# Tuning a nanobody against a bacterial putative endonuclease

The target, a putative endonuclease from bacteria: MFYVYILKSEKDGNLYTGYTNNLKRRIEEHNSGKSTSTKLRKPFELIYYEAYKLREDATHREKMLKEHGRSLGGLKRRISKSLKS

The starting nanobody, numbered sequentially rather than by antibody convention: EVQLVESGGGVVQPGGSLRLSCAASGFTVKDYILYWYRQAAGIERELIASIGINGVTKYVDSVKGRFTISRDNSENTMYLQMNSLRAEDTGLYYCAAQDEWALGSDDNDDDLYWGQGTLVTVSS

Structure prediction before any mutation:
Amino acid sequence: MFYVYILKSEKDGNLYTGYTNNLKRRIEEHNSGKSTSTKLRKPFELIYYEAYKLREDATHREKMLKEHGRSLGGLKRRISKSLKS
Amino acid sequence: EVQLVESGGGVVQPGGSLRLSCAASGFTVKDYILYWYRQAAGIERELIASIGINGVTKYVDSVKGRFTISRDNSENTMYLQMNSLRAEDTGLYYCAAQDEWALGSDDNDDDLYWGQGTLVTVSS
């Protein structure tokens, strides 16, 4: 399974979005300071993820989110309470 | 190419004020999460302030009430107003920017853009 996921930093309240084939391991890495981009912002809370069987479907989803288009707007509406928590 | 350039650092007396600027190019500051970090000698770089895309600001306790982060979308620039400066505020100050929806991967999770830093010295 391939995961597209969203973390919220408890330190700054801002998001981190990521892609991984092992969600539990990756979250533990972020929260233990093993990721250079996130170690200064830990700890994180997982607030959303999507799972795909095929890597191509997950990377397509990543591309659509990056383009700040309709896919991003729809996702923000669906998880608006989680984004604000 | 994304670029961040800090300015406004200098030497100031305790109790004084400085205003740091972070001029951005290659992206629009209104679409990014923006941060100020600082690094004192011999200490790991620390986050001190952030401003989200929605304009919500956050501060660490040691600067809260003294520092104000802001952004000017028309000038594509972020600021840090530092008041009531103390000797402990001495350090190299960095701005950073993040697209909150750019996905980090297991192999390349460094997606923050960094400035080169500006030195702030608070000495009596």
């Amino acid at each position: 399974m391939f995961y597209v996921y969203i973390l919220k930093s408890e330190k700054d309240g801002n998001l981190y979005t990521g892609y991984t084939n092992n969600l539990k391991r990756r979250i533990e890495e972020h929260n233990s300071g093993k990721s250079t981009s996130t170690k200064l912002r830990k700890p994180f809370e997982l607030i959303y993820y999507e799972a795909y069987k095929l890597r191509e479907d997950a990377t397509h989803r990543e591309k659509m989110l990056k383009e700040h288009g309709r896919s991003l707007g729809g996702l923000k509406r669906r998880i608006s309470k989680s984004l604000k928590s | 190419e994304v670029q961040l350039v800090e300015s406004g650092g200098g030497v100031v007396q305790p109790g004084g004020s400085l205003r740091l600027s972070c001029a951005a190019s290659g992206f629009t500051v209104k679409d990014y999460i923006l941060y100020w970090y600082r690094q004192a000698a011999g200490i790991e770089r620390e986050l001190i302030a952030s401003i989200g895309i929605n304009g919500v600001t956050k501060y660490v306790d040691s600067v809260k009430g003294r520092f104000t982060i802001s952004r000017d979308n028309s000038e594509n620039t972020m600021y840090l107003q530092m008041n009531s400066l103390r000797a402990e505020d001495t350090g190299l100050y960095y701005c950073a920017a993040q697209d909150e929806w750019a996905l980090g991967s297991d192999d390349n999770d460094d997606d923050l853009y960094w400035g080169q830093g500006t030195l702030v010295t608070v000495s009596s």

Every structure and effect described here is a computational prediction, unconfirmed by experiment.

## Trial 1: E100S

Problem: Is binding predicted to be lost with E100S?

Solution: Yes, predicted binding declines. Serine shortens this CDR3 side chain and removes its charge, but neither design docks reliably, so contacts cannot explain the result. The starting nanobody remains our template.

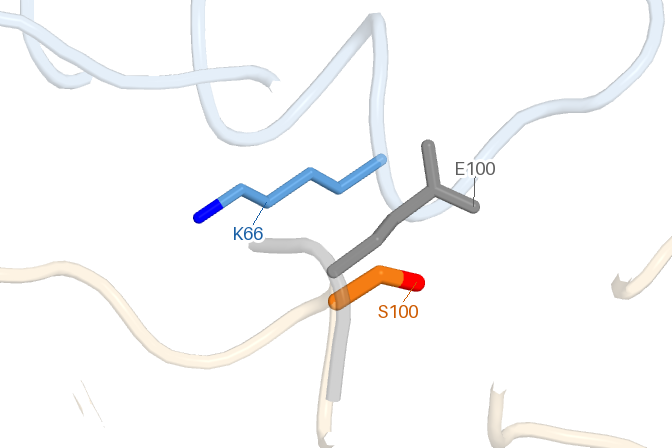
E100S near target K66, with the old binder overlaid on the new pose (old side chain gray, new orange, target residues blue). Here and below, any dashes link polar atoms that lie close in one sampled model; the text goes by what most predictions agree on, which may be fewer bonds.

## Trial 2: L103F/G104P

Problem: Does modelled binding survive L103F/G104P intact?

Solution: Yes, and the prediction improves greatly. A definite pose emerges, with CDR3's F103 nestled against target V4, T17, G18, L65 and K66 and its backbone hydrogen-bonded to target T17. P104 rests on target Y16. The aromatic ring may anchor a loop that proline stiffens, though this trial cannot separate the two. Both enter the template.

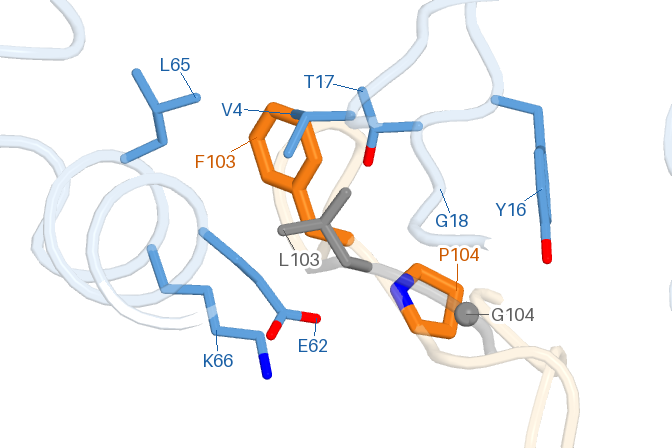
L103F/G104P beside target V4, Y16, T17, G18, L65 and K66.

## Trial 3: G52S

Problem: Going by predicted binding, would I regret ordering G52S?

Solution: No, it is expected to improve binding. Neither residue at this CDR2 position holds a target contact, although binder L47 now meets target K11. Serine is less flexible than glycine and may help indirectly by steadying the loop. We keep it.

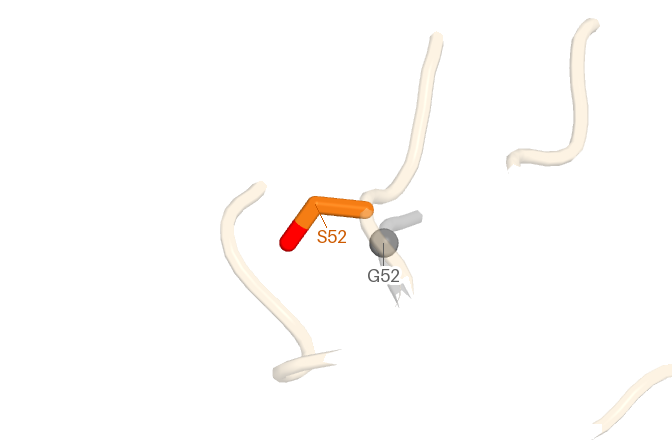
G52S, with no target residue near enough to show.

## Trial 4: Q98F

Problem: Is computed binding worse or better with Q98F?

Solution: Worse. Q98 in CDR3 hydrogen-bonds to the backbone of target L15, whereas phenylalanine lies against target Y16. Binder Y35 and D109 also lose hydrogen bonds. The added packing apparently cannot replace these polar links, and Q98 stays.

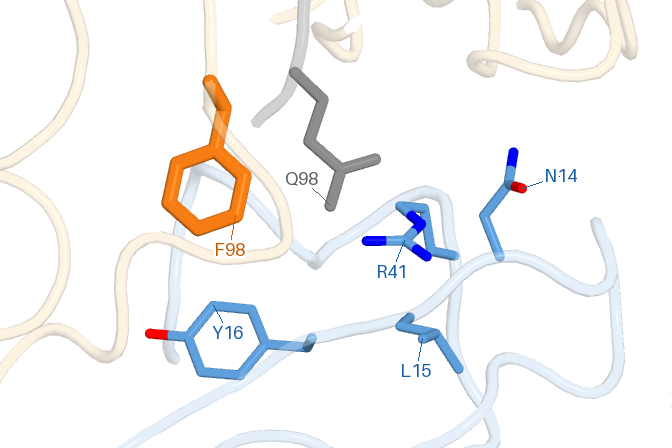
Q98F among target N14, L15, Y16 and R41.

## Trial 5: F103D

Problem: Does F103D cost us any predicted binding?

Solution: Yes, a great deal. The ring that lay against target V4, T17 and L65 is gone, and the nanobody no longer docks reliably. Burying a short, charged side chain in this largely nonpolar patch is probably costly. F103 stays.

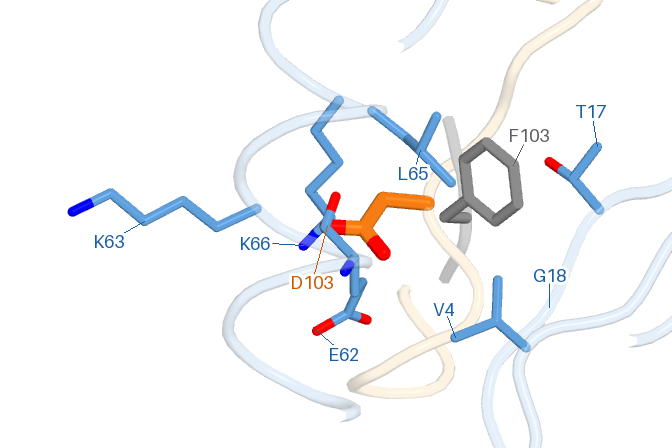
F103D overlaid on the earlier pose, near target V4, T17, E62, L65 and K66.

## Trial 6: D111F

Problem: Is binding expected to be lost with D111F?

Solution: Yes, predicted binding falls sharply. D111 in CDR3 rests against target Y16, while phenylalanine finds no lasting partner. Binder Q98 and D106 gain hydrogen bonds, but binder Y35 lets go of target D12 and N14. The damage may therefore extend beyond the mutated site. The template is unchanged.

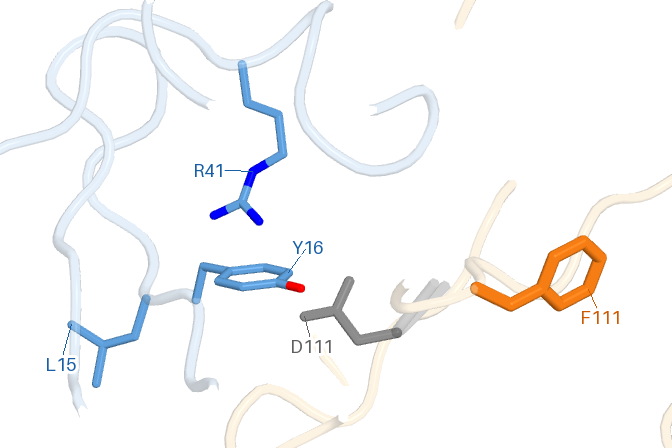
D111F near target L15, Y16 and R41.

## Trial 7: D111E

Problem: Does computed binding survive D111E intact?

Solution: No, it is predicted to weaken. The longer acid trades contact with target Y16 for a salt bridge to target K66, close to the like-charged target E62. The pose also shifts, giving binder Y35 a different partner. Repulsion or rearrangement could outweigh the bridge, and D111 stays.

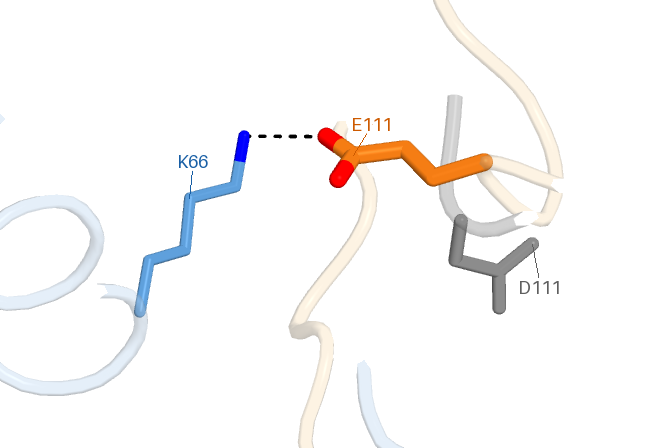
D111E beside target K66, with the old binder overlaid on the new pose.

## Trial 8: S105V

Problem: Would the binding prediction make me regret ordering S105V?

Solution: Probably; modelled binding gets worse. Valine gives this previously unengaged CDR3 position a contact with target Y19, but binder F103, D109 and D110 each lose an interaction. Its branched side chain may disturb how the loop sits. S105 stays.

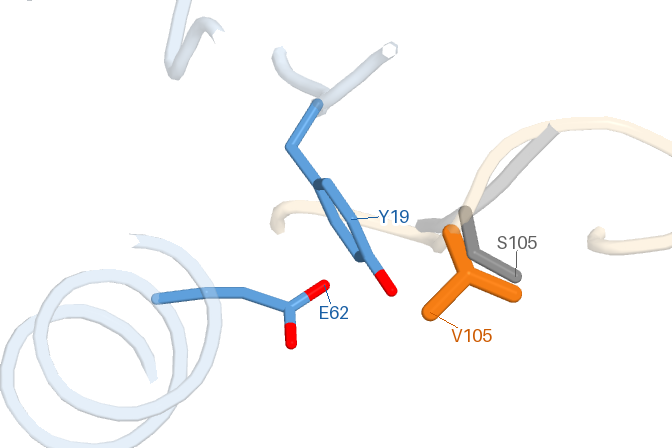
S105V near target Y19 and E62.

## Trial 9: K58A/P104G/L112A

Problem: Is predicted binding worse or better with K58A/P104G/L112A?

Solution: Neither; it is about the same. In CDR2, K58A exchanges a hydrogen bond to target D12's backbone for packing against target L40. In CDR3, P104G swaps contact with target Y16 for a backbone hydrogen bond to target T17, and L112A removes a glancing touch on target S37. The pose shifts, and gains and losses may cancel. None is carried forward.

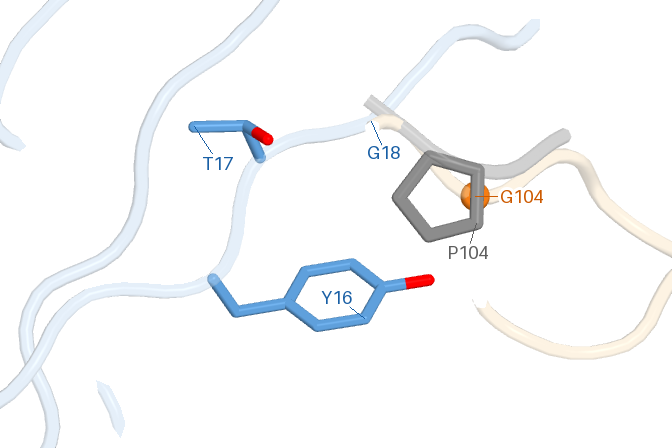
P104G beside target Y16, T17 and G18.

## Trial 10: E100H

Problem: Does E100H cost us anything in modelled binding?

Solution: Yes, the predicted loss is large. E100 lies against target L15, hydrogen-bonds to that residue's backbone, and uses its own backbone to bond with target T17. With histidine, no dependable pose remains. The ring probably cannot reproduce glutamate's reach and bonding geometry. E100 stays.

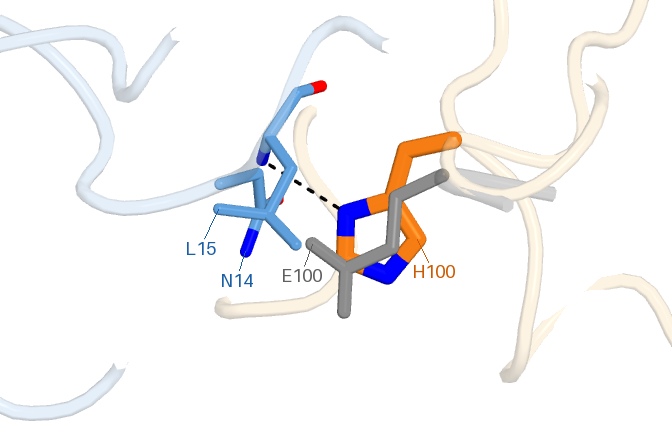
E100H near target N14 and L15.

## Trial 11: F103L

Problem: Is computed binding lost with F103L?

Solution: Yes, it is predicted to decline. Leucine keeps the backbone bond to target T17 and most of the packing, but touches target E62 in place of target V4. Binder W101 also loses its backbone bond to target H68. A smaller hydrophobic group seems to fill this patch less well, so F103 stays.

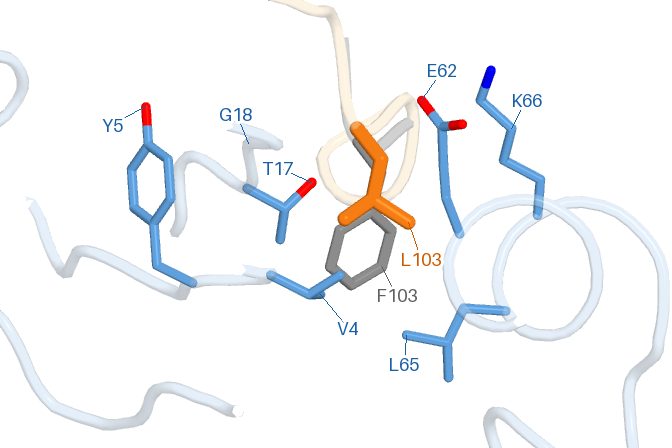
F103L among target V4, T17, G18, E62, L65 and K66.

## Trial 12: K58R/E100D/D106Y

Problem: Judging by expected binding, would I regret ordering K58R/E100D/D106Y?

Solution: Probably; predicted binding gets far worse. In the template, K58 and E100 hydrogen-bond to the backbones of target D12 and L15, respectively, and CDR3's D106 forms a salt bridge with target R26. The variant has no reliable pose. Shortening one acid, removing another or enlarging the base could each contribute. We keep none.

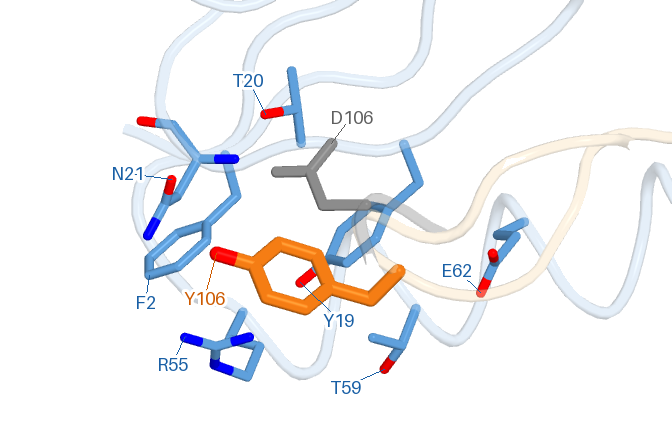
D106Y overlaid on the earlier pose, near target Y19, T20, N21 and E62.

## Trial 13: I33L/D109A/D110Q

Problem: Is modelled binding worse or better with I33L/D109A/D110Q?

Solution: Far worse. In the template, CDR1's I33 touches target N14 and CDR3's D110 touches target S37. Binder D109 pairs with target R26 and hydrogen-bonds to target Y16, S35 and S37. The variant's placement is uncertain. Alanine cannot maintain that polar network, which is a plausible cause, but no mutation is tested alone. The template stands.

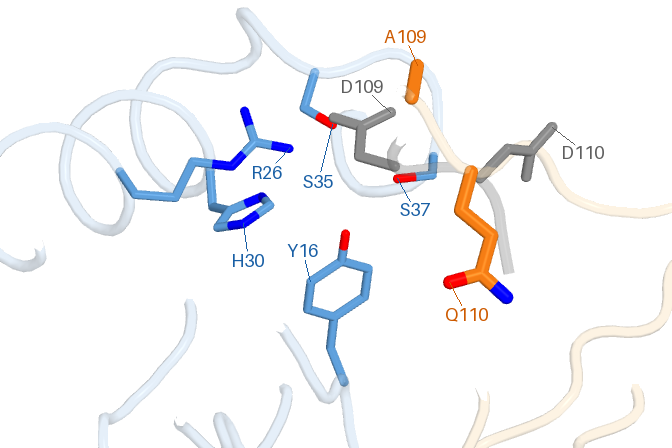
D109A/D110Q near target Y16, R26, H30, S35 and S37.

## Trial 14: E100P

Problem: Does E100P carry a cost in predicted binding?

Solution: Yes, computed binding drops. Proline preserves the backbone bond to target T17 but gives up both interactions with target L15. New bonds from binder Y35 and Q98 to target R41 apparently do not compensate, suggesting that the glutamate side chain itself matters. E100 stays.

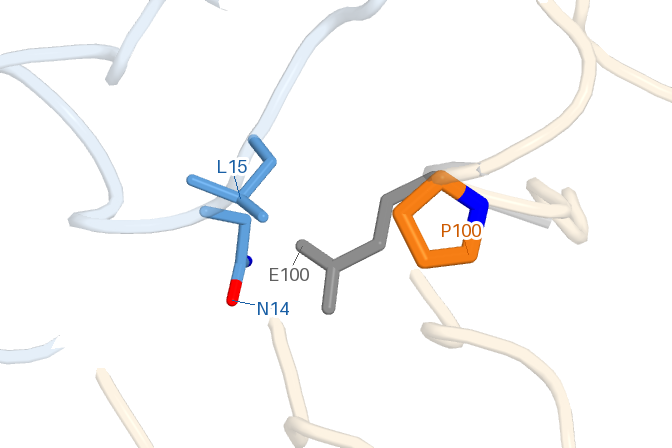
E100P beside target N14 and L15.

## Trial 15: K58G

Problem: Is modelled binding lost with K58G?

Solution: No, the prediction shows a gain. Lysine's bond to target D12's backbone disappears, and glycine only grazes target K11 and L40. The pose shifts: binder I33 and Y35 leave target N14 for target R41 and S37, respectively, while binder L47 meets target T36. Removing the long side chain may allow this reseating, consistent with the shift in the variant containing K58A. G58 joins the template.

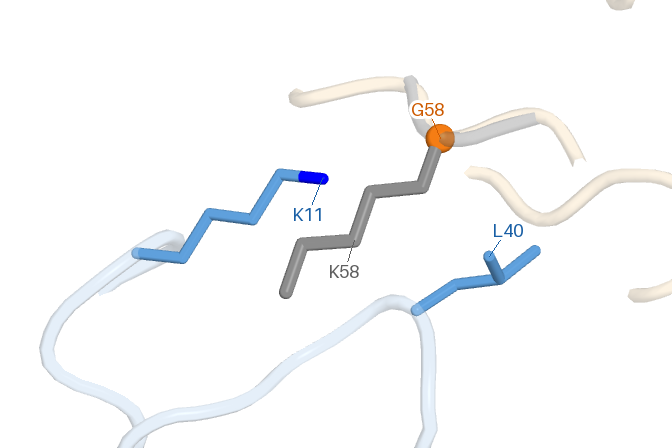
K58G near target K11 and L40, with the old binder overlaid on the new pose.

## Trial 16: T57P/N108D/L112A

Problem: Does predicted binding survive T57P/N108D/L112A intact?

Solution: Yes, and it is expected to improve. CDR2 position 57 only brushes target K11 before and after, and CDR3 positions 108 and 112 have no lasting target partner in either design. Binder F103 regains contact with target G18, but the contacts otherwise explain little. All three mutations carry forward, with no individual credit.

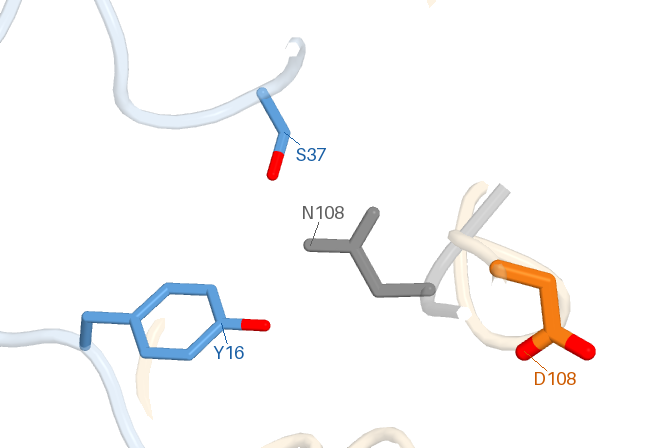
N108D near target Y16 and S37.

## Trial 17: D111Y

Problem: Is computed binding worse or better with D111Y?

Solution: Better. In this template D111 forms a salt bridge with target K66, whereas tyrosine leans on target S37. Binder S105 and D106 now engage target Y19, although P104 leaves target Y16 and D108 approaches the like-charged target E62. The contrast with D111F could reflect tyrosine's hydroxyl or the template's altered pose and sequence. We keep Y111.

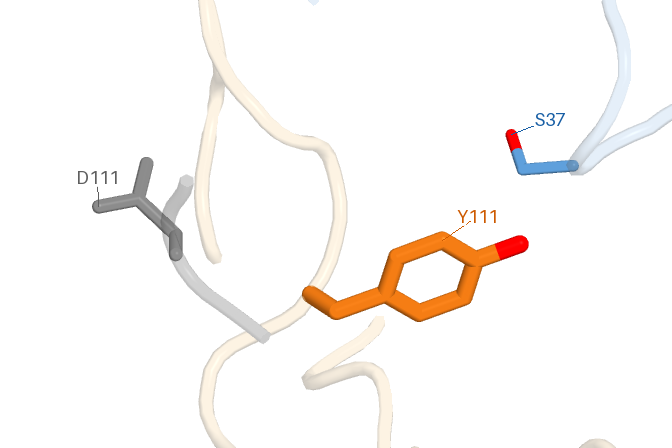
D111Y beside target S37, with the old binder overlaid on the new pose.

## What this target wants from a binder

The best design carries G52S/T57P/K58G/L103F/G104P/N108D/D111Y/L112A. It has a confidently modelled interface and is predicted to bind far better than the start.

Its sequence: EVQLVESGGGVVQPGGSLRLSCAASGFTVKDYILYWYRQAAGIERELIASISINGVPGYVDSVKGRFTISRDNSENTMYLQMNSLRAEDTGLYYCAAQDEWAFPSDDDDDYAYWGQGTLVTVSS

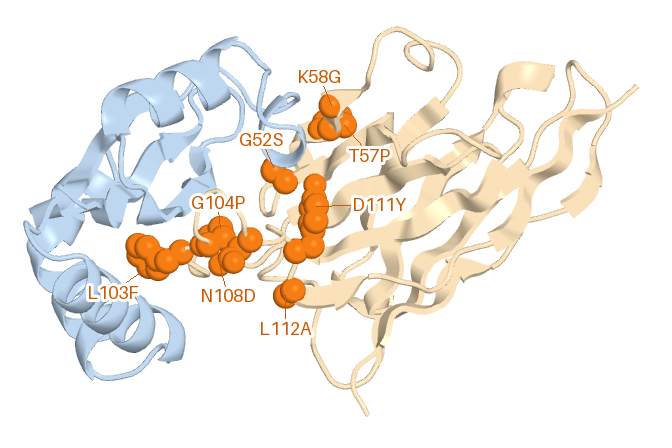
The final complex, with the target pale blue, the binder pale orange and side chains that differ from the start as orange spheres.

The predictions favor a CDR3 that hydrogen-bonds along target L15 to T20 while covering the neighboring nonpolar surface. Binder position 103 does best with phenylalanine, against target V4, I6, T17 and L65; leucine is poorer and aspartate far poorer. Binder W101, never mutated, covers target I6, L15, L72 and L83. Binder position 100 prefers glutamate to serine, histidine or proline.

Around this core, the predictions favor polar groups. Binder D106 pairs with target R25 and R26, and binder D110 hydrogen-bonds to target Y16 and S37, though neither is tested alone. In CDR2, serine suits position 52, ending up beside target D12 and N14, and glycine beats lysine at 58. Tyrosine suits binder position 111 in the final setting, whereas phenylalanine and glutamate hurt in an earlier one.

The predictions argue against putting an acid at binder position 103, replacing several of the contacting CDR3 acids at once, or adding hydrophobic contacts at the expense of existing hydrogen bonds, as Q98F and S105V do.